Q: A cysteine sits in a loop amid a cluster of arginines on our target, bacterial arsenate reductase.

The target sequence is: MITLWHNPRCSKSRQTLALIEASGTKVKIRRYLEDAPSLAELEAARSALGLSPIAMMRTGEARFKELGLRKDSDDALLMQAMADAPILIERPIAFKGTKAVIGRPPEAVNALLSD

The starting minibinder is: SREQLERERRILLRLRRQLRERLDTGNEELERLYRFVQRLVREVEELRRSPEFRRNPERFADEIDEFDDSADESIYEYRQFTQ

Computed backbone of the complex, before any changes:
């Protein structure tokens, strides 16, 4: 089973979901903009991704500049900003077990599929 | 890249024109989308003209990706009204 942090307005998120469904893998959808991840969930996501916090963020999103964030901001500040403003979280993120990928491109999700 | 930003600029200008043609219907959701797309066009033009972008467009790949995403989301929303 894959958990997908999903934004249906985002084509990459929709395409990633379609790939999971076409594989026959069960998916649990989390609408993370409405059901915001806690800081603990974001730390788990960071660990599963194996990425720095900046690499899992939408640094071009207007909220990033509005909050005074910079690409060299402290990791703890970046993690808290994603918890406070889930719009800053890069999407989609797919999780299976202890592994995660960002579906950009959507085909990155194939690394989590059993086929 | 400069080519990606120009492509998104053209997409947003076309979408803005299409939205403008429908504003006389009085649809508040279309008017909101029109204002949002107008803001995107202004932001794209500001980046396109900026000295920092002209010198080093690759440093703005994340901002251009956001314009791609926002254009895609706006087209998705527009299609909901043209059914």
């Amino acid at each position: 089973m894959i958990t997908l942090w999903h934004n249906p307005r985002c084509s990459k998120s929709r395409q990633t979901l379609a790939l999971i469904e076409a594989s026959g893998t069960k998916v649990k959808i989390r609408r993370y903009l409405e059901d915001a991840p806690s800081l603990a969930e974001l730390e788990a996501a960071r660990s599963a991704l194996g990425l720095s916090p900046i690499a899992m963020m939408r640094t071009g999103e207007a909220r990033f500049k509005e909050l005074g964030l910079r690409k060299d901001s402290d990791d703890a500040l970046l993690m808290q900003a994603m918890a406070d403003a889930p719009i800053l979280i890069e999407r989609p993120i797919a999780f299976k077990g202890t592994k995660a990928v960002i579906g950009r491109p959507p085909e990155a999700v194939n690394a989590l599929l059993s086929d | 890249s400069r080519e990606q930003l120009e492509r998104e600029r053209r997409i947003l200008l076309r979408l803005r024109r299409q939205l403008r043609e429908r504003l006389d219907t009085g649809n508040e959701e279309l008017e909101r989308l029109y204002r949002f797309v107008q803001r995107l066009v202004r932001e794209v033009e500001e980046l396109r003209r900026s000295p920092e972008f002209r010198r080093n467009p690759e440093r703005f790949a994340d901002e251009i990706d956001e314009f791609d995403d926002s254009a895609d989301e706006s087209i998705y929303e527009y299609r909901q009204f043209t059914q």

How do they meet?

A: Every structure here, like every gain, loss or tie, is a computed estimate rather than a measurement. The binder's fourth helix presents Asp62, Glu66, Asp69, Asp72, Glu73, Tyr76 and Glu77 to a largely positive surface near the target's Cys10.

Q: Does predicted binding get worse or better with the R49N variant?

A: Most likely neither. Position 49 lies on the binder's second helix, where neither arginine nor asparagine keeps in touch with the target. The starting design remains the running best.

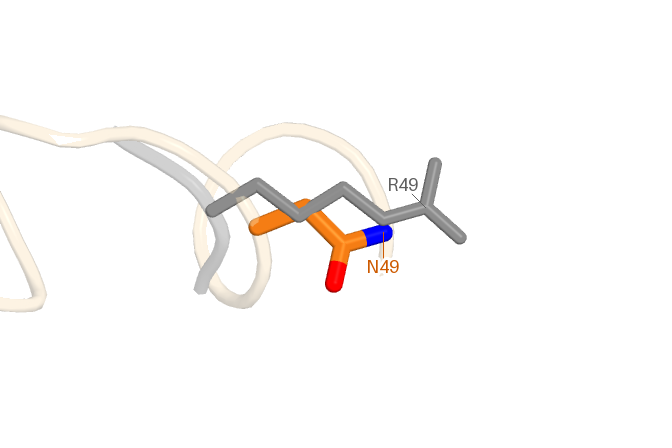
R49N, with the old side chain gray and the new one orange; target residues, blue in other close-ups, are too distant to appear. Throughout, dashed lines are the polar contacts of just the one model drawn; only those that persist from model to model count as bonds in the text.

Q: If the running best acquires E77D, which way is binding expected to move?

A: Upward, most likely. The shorter aspartate gives up packing against target Arg9 but keeps the salt bridge. Binder Glu73 now also pairs with that arginine, binder Asp68 pairs with target Lys12, and binder Asp72 settles against target Ser11, suggesting a better-seated helix. E77D is carried forward.

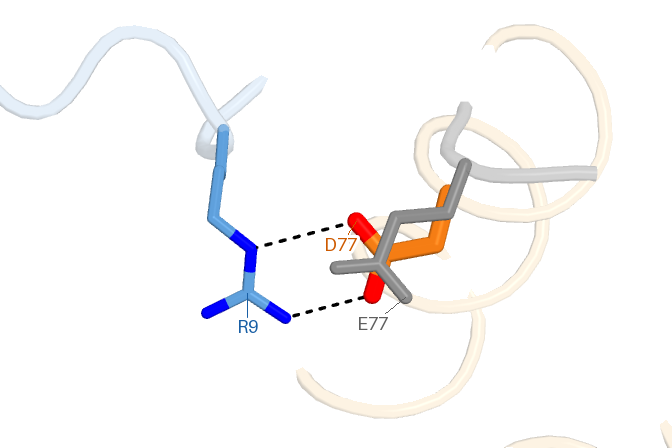
E77D beside target Arg9.

Q: Is D62N expected to reduce how well the binder holds on?

A: Yes, the predicted hold is reduced. Asparagine preserves the hydrogen bond to target Thr59 but, being neutral, loses the salt bridge to target Lys71. The charge appears to matter, and Asp62 stays.

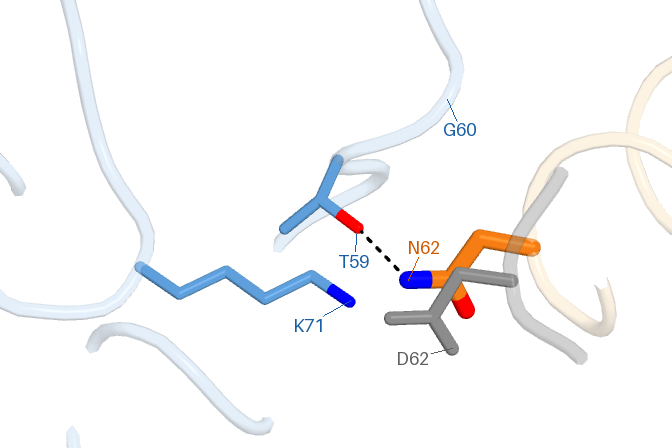
D62N with target Thr59, Gly60 and Lys71.

Q: Does D77Q impair modelled binding?

A: Yes, the predicted damage is severe, and the binder has no reliable placement on the target. Glutamine is longer and uncharged, so losing the salt bridge to target Arg9 is a plausible cause.

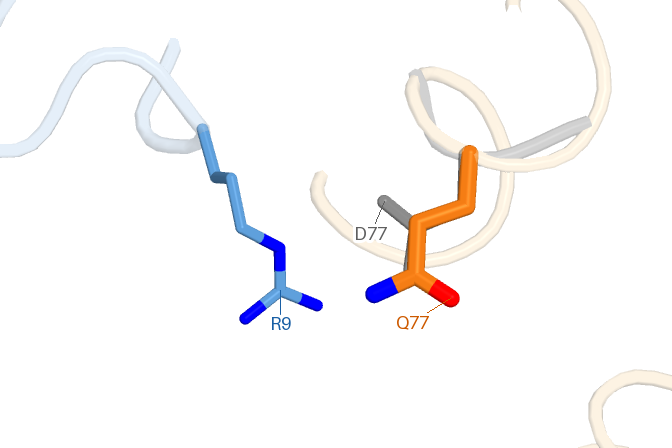
D77Q laid onto the earlier design's pose, near target Arg9.

Q: What is the expected consequence of E66R?

A: Decline. Glutamate forms a salt bridge with target Arg58, though it also lies near the negative target Glu61. Arginine still rests against target Gly60 and Glu61 and adds a hydrogen bond to the glycine's backbone, while binder Asp69 gains a bridge to target Lys12. These additions apparently fail to offset placing a long, positive side chain by Arg58.

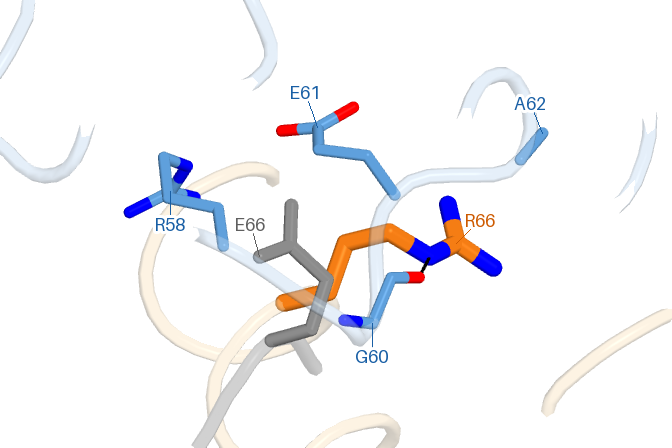
E66R with target Arg58, Gly60, Glu61 and Ala62.

Q: Relative to the running best, would E66P be expected to raise or lower binding?

A: Lower it sharply, most likely. No trustworthy bound arrangement emerges. Proline cannot pair with target Arg58 and lacks the backbone NH that a helix uses, so it may distort the binding helix itself.

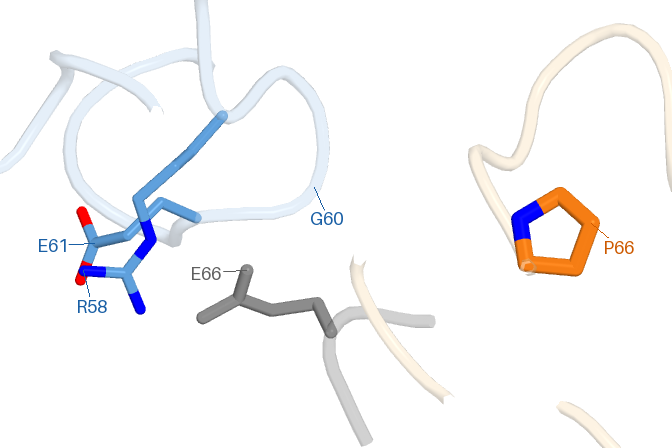
E66P laid onto the earlier design's pose, by target Arg58, Gly60 and Glu61.

Q: Is computed binding worse or better with D65K?

A: Far better, most likely. Aspartate at this fourth-helix position has no lasting partner, whereas lysine forms a salt bridge with target Glu90. That pairing seems to outweigh having the positive target Arg91 and Arg104 nearby. D65K joins E77D in the running best.

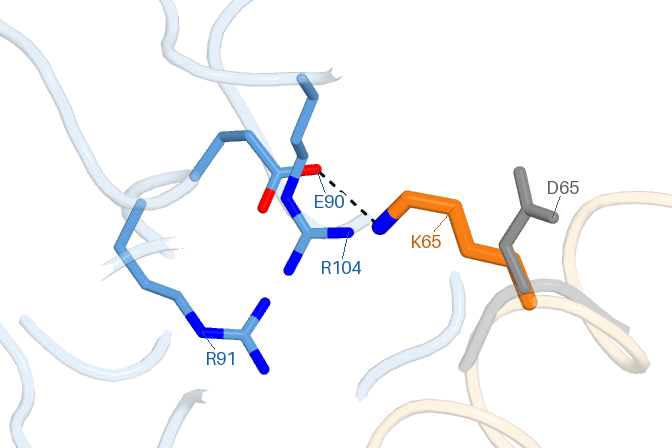
D65K with target Glu90, Arg91 and Arg104.

Q: Suppose that design acquires E66G. Where is binding predicted to go?

A: Upward, most likely. Glutamate's bridge to target Arg58 and its packing disappear, leaving glycine just grazing target Gly60. However, binder Asp69 takes over the pairing with Arg58, which also now lies near binder Lys65. Removing the side chain may free that arginine for a better partner. E66G is kept.

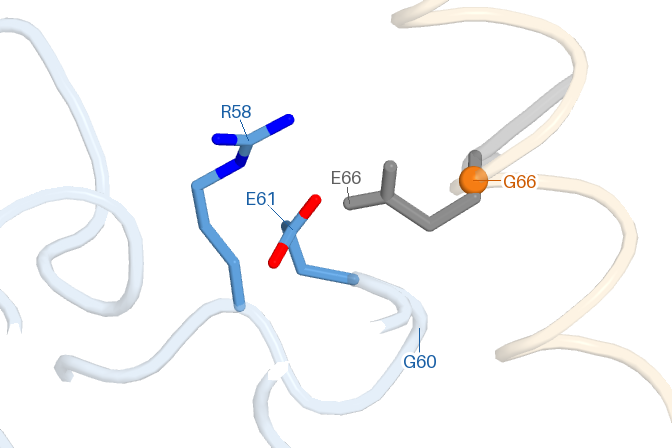
E66G with target Arg58, Gly60 and Glu61.

Q: Is Y76V expected to loosen the binder's hold?

A: Yes, the modelled hold is greatly reduced. Tyrosine lies against target Arg9 and Arg14, while the valine variant finds no convincing position. A short, branched side chain probably cannot replace the broad ring, a good surface for arginines to rest on.

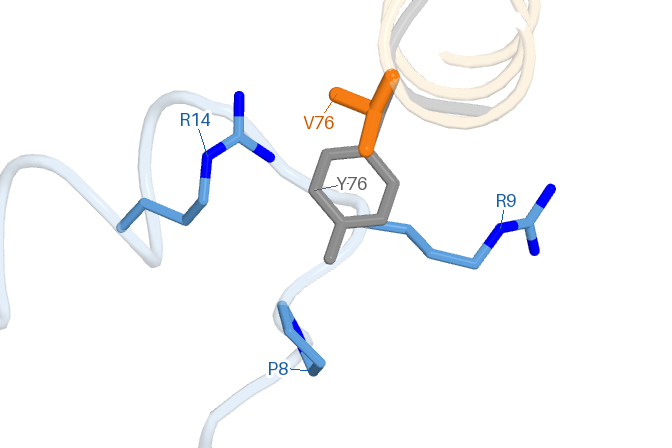
Y76V laid onto the earlier design's pose, near target Pro8, Arg9 and Arg14.

Q: Does Y76M impair computed binding?

A: Yes, predicted binding is badly impaired, and the complex is again uncertain. Methionine is longer than valine yet also fails, which suggests that target Arg9 and Arg14 need something like tyrosine's flat ring, beyond mere hydrophobic reach.

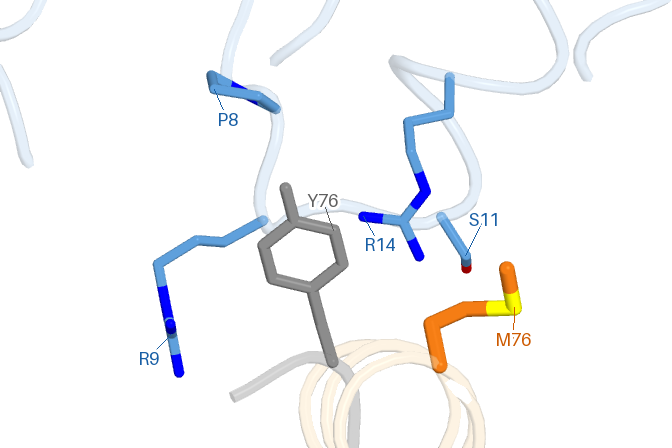
Y76M with target Pro8, Arg9, Ser11 and Arg14.

Q: How would you sum up the expected effect of D72Q?

A: Steep decline. Aspartate nestles against target Ser11, hydrogen bonding to both its backbone and side chain. With glutamine, no dependable bound position is found. A compact carboxylate probably suits this spot better than a longer, neutral amide.

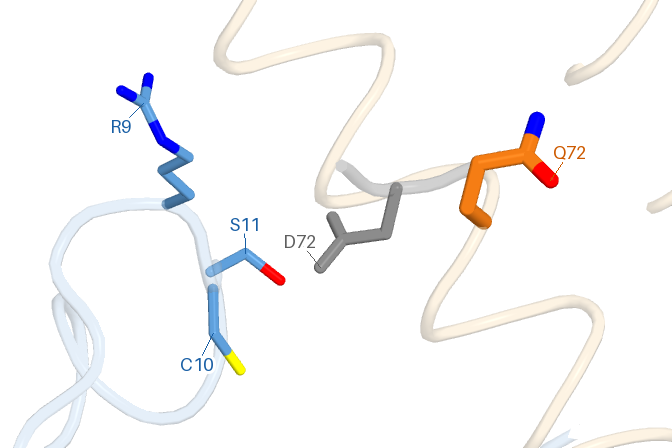
D72Q with target Arg9, Cys10 and Ser11.

Q: Would K65R be expected to raise or lower binding against the running best?

A: Neither; it is predicted to leave binding about the same. Arginine keeps the bridge to target Glu90 and the same positive neighbours, so either cation seems to serve. Elsewhere, binder Asp62 gains contact with target Gly60, and binder Asp69 loses its bridge to target Arg104. Lys65 stays.

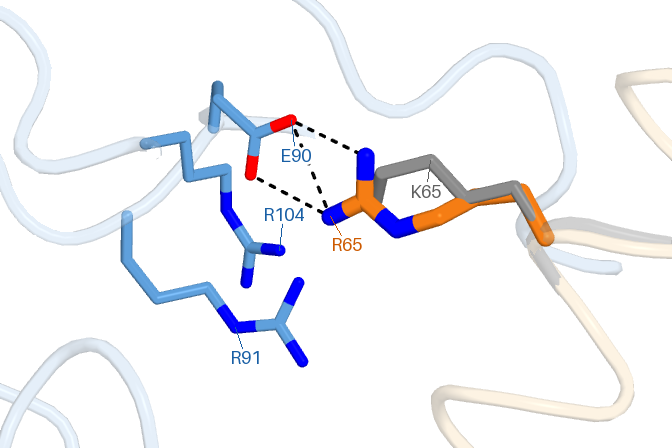
K65R with target Glu90, Arg91 and Arg104.

Q: With Lys65 and Gly66 now in the binder, does D77Q make predicted binding worse or better?

A: Much worse, most likely. Once more the binder cannot be placed with any certainty. The gains farther along the helix apparently do not make the salt bridge to target Arg9 dispensable.

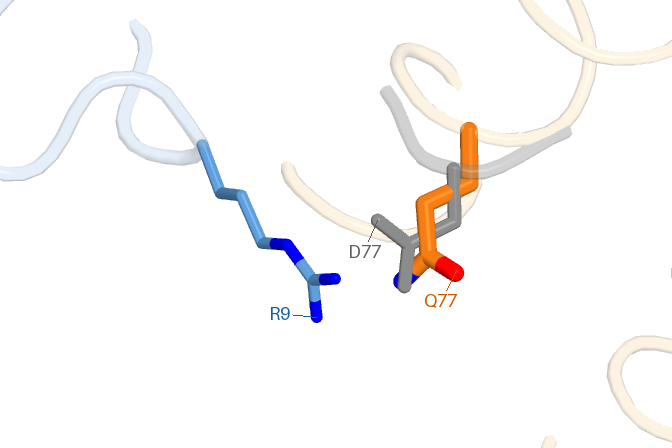
D77Q beside target Arg9.

Q: If the running best takes on D62Y, which direction does modelled binding move?

A: Far downward, most likely. Tyrosine leans on target Thr59 and Lys71 but loses both the hydrogen bond to the first and the salt bridge to the second. Simple contact seems a poor substitute for those polar interactions.

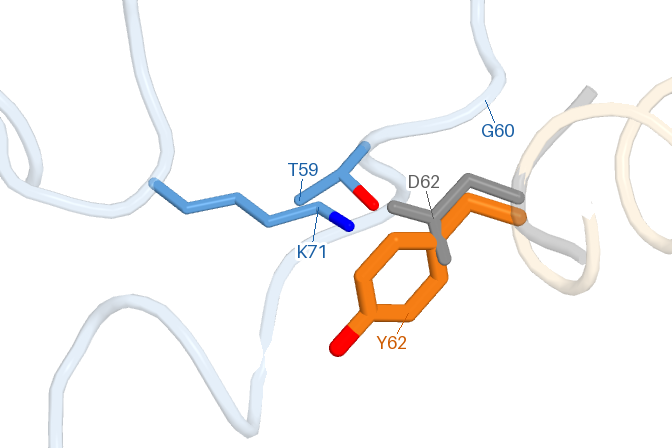
D62Y with target Thr59, Gly60 and Lys71.

Q: Is D72E expected to weaken the hold on the target?

A: Yes, the computed hold is much weaker. Glutamate keeps the charge and both hydrogen bonds to target Ser11, and even adds contact with target Cys10, but binder Asp69 loses its bridge to target Arg104. K65R tolerates that same loss, so the contacts do not fully explain the drop. The extra methylene may push the helix out of place.

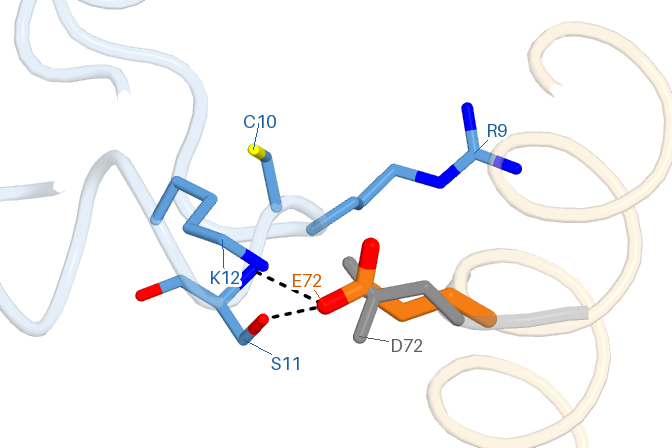
D72E with target Arg9, Cys10, Ser11 and Lys12.

Q: Is modelled binding impaired by G66T?

A: Yes, it is predicted to be. Where glycine hardly makes contact, threonine presses against target Gly60 and Glu61 and hydrogen bonds to the Gly60 backbone. Yet binder Asp69 loses its bridge to target Arg91 and sits near the negative target Glu90. A side chain here may cost more at position 69 than it earns locally.

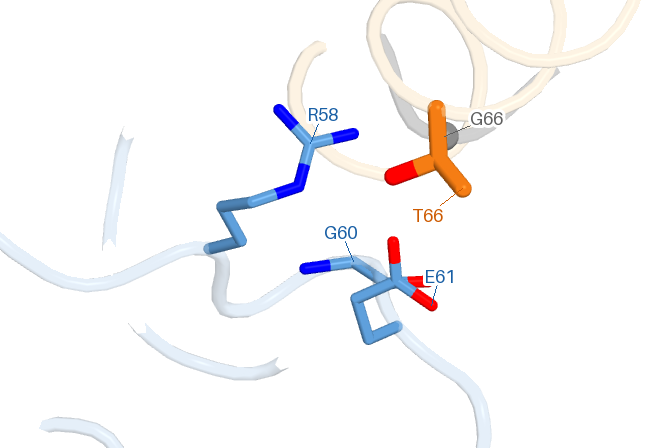
G66T with target Arg58, Gly60 and Glu61.

Q: Briefly, what is the predicted consequence of D69I?

A: A large decline, with no credible bound structure. Aspartate bridges to target Arg58, Arg91 and Arg104. Nonpolar isoleucine would presumably leave that positive cluster without its central countercharge.

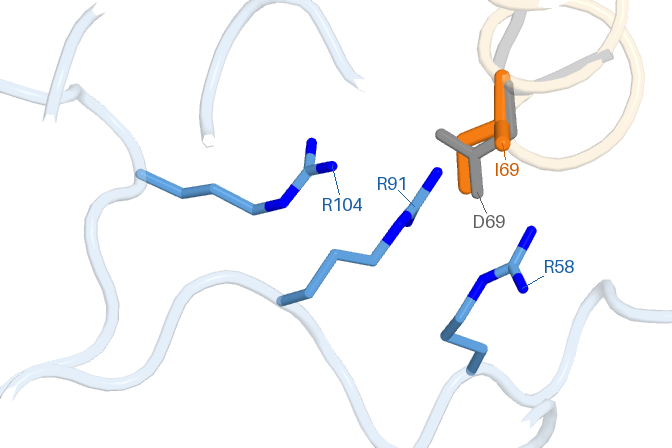
D69I laid onto the earlier design's pose, among target Arg58, Arg91 and Arg104.

Q: Which variant ranks best overall?

A: The one with the mutations D65K+E66G+E77D, which is predicted to bind far better than the start.

Its sequence is: SREQLERERRILLRLRRQLRERLDTGNEELERLYRFVQRLVREVEELRRSPEFRRNPERFADEIKGFDDSADESIYDYRQFTQ

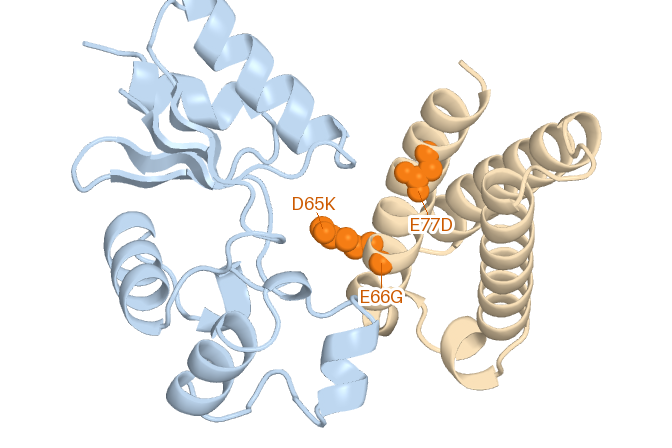
The whole final complex, with the target pale blue, the binder pale orange and side chains that differ from the start as orange spheres.

Q: What does this target want from a binder?

A: The predictions favor an acidic helix face with closely fitted side chains. On the binder, that means Asp69 among target Arg58, Arg91 and Arg104, Asp62 at target Thr59 and Lys71, Asp72 at target Ser11, and Asp77 at target Arg9. Binder Tyr76 supplies a ring for target Arg9 and Arg14. Binder Glu73 bridges target Arg9 and Arg91, though no variant tests it.

They also favor lysine or arginine at binder position 65, facing target Glu90, and glycine at binder position 66. They argue against neutralizing those four aspartates, lengthening 72 or 77 to glutamate, swapping the ring at 76 for valine or methionine, and putting proline or added bulk at 66, even when that bulk makes contacts of its own.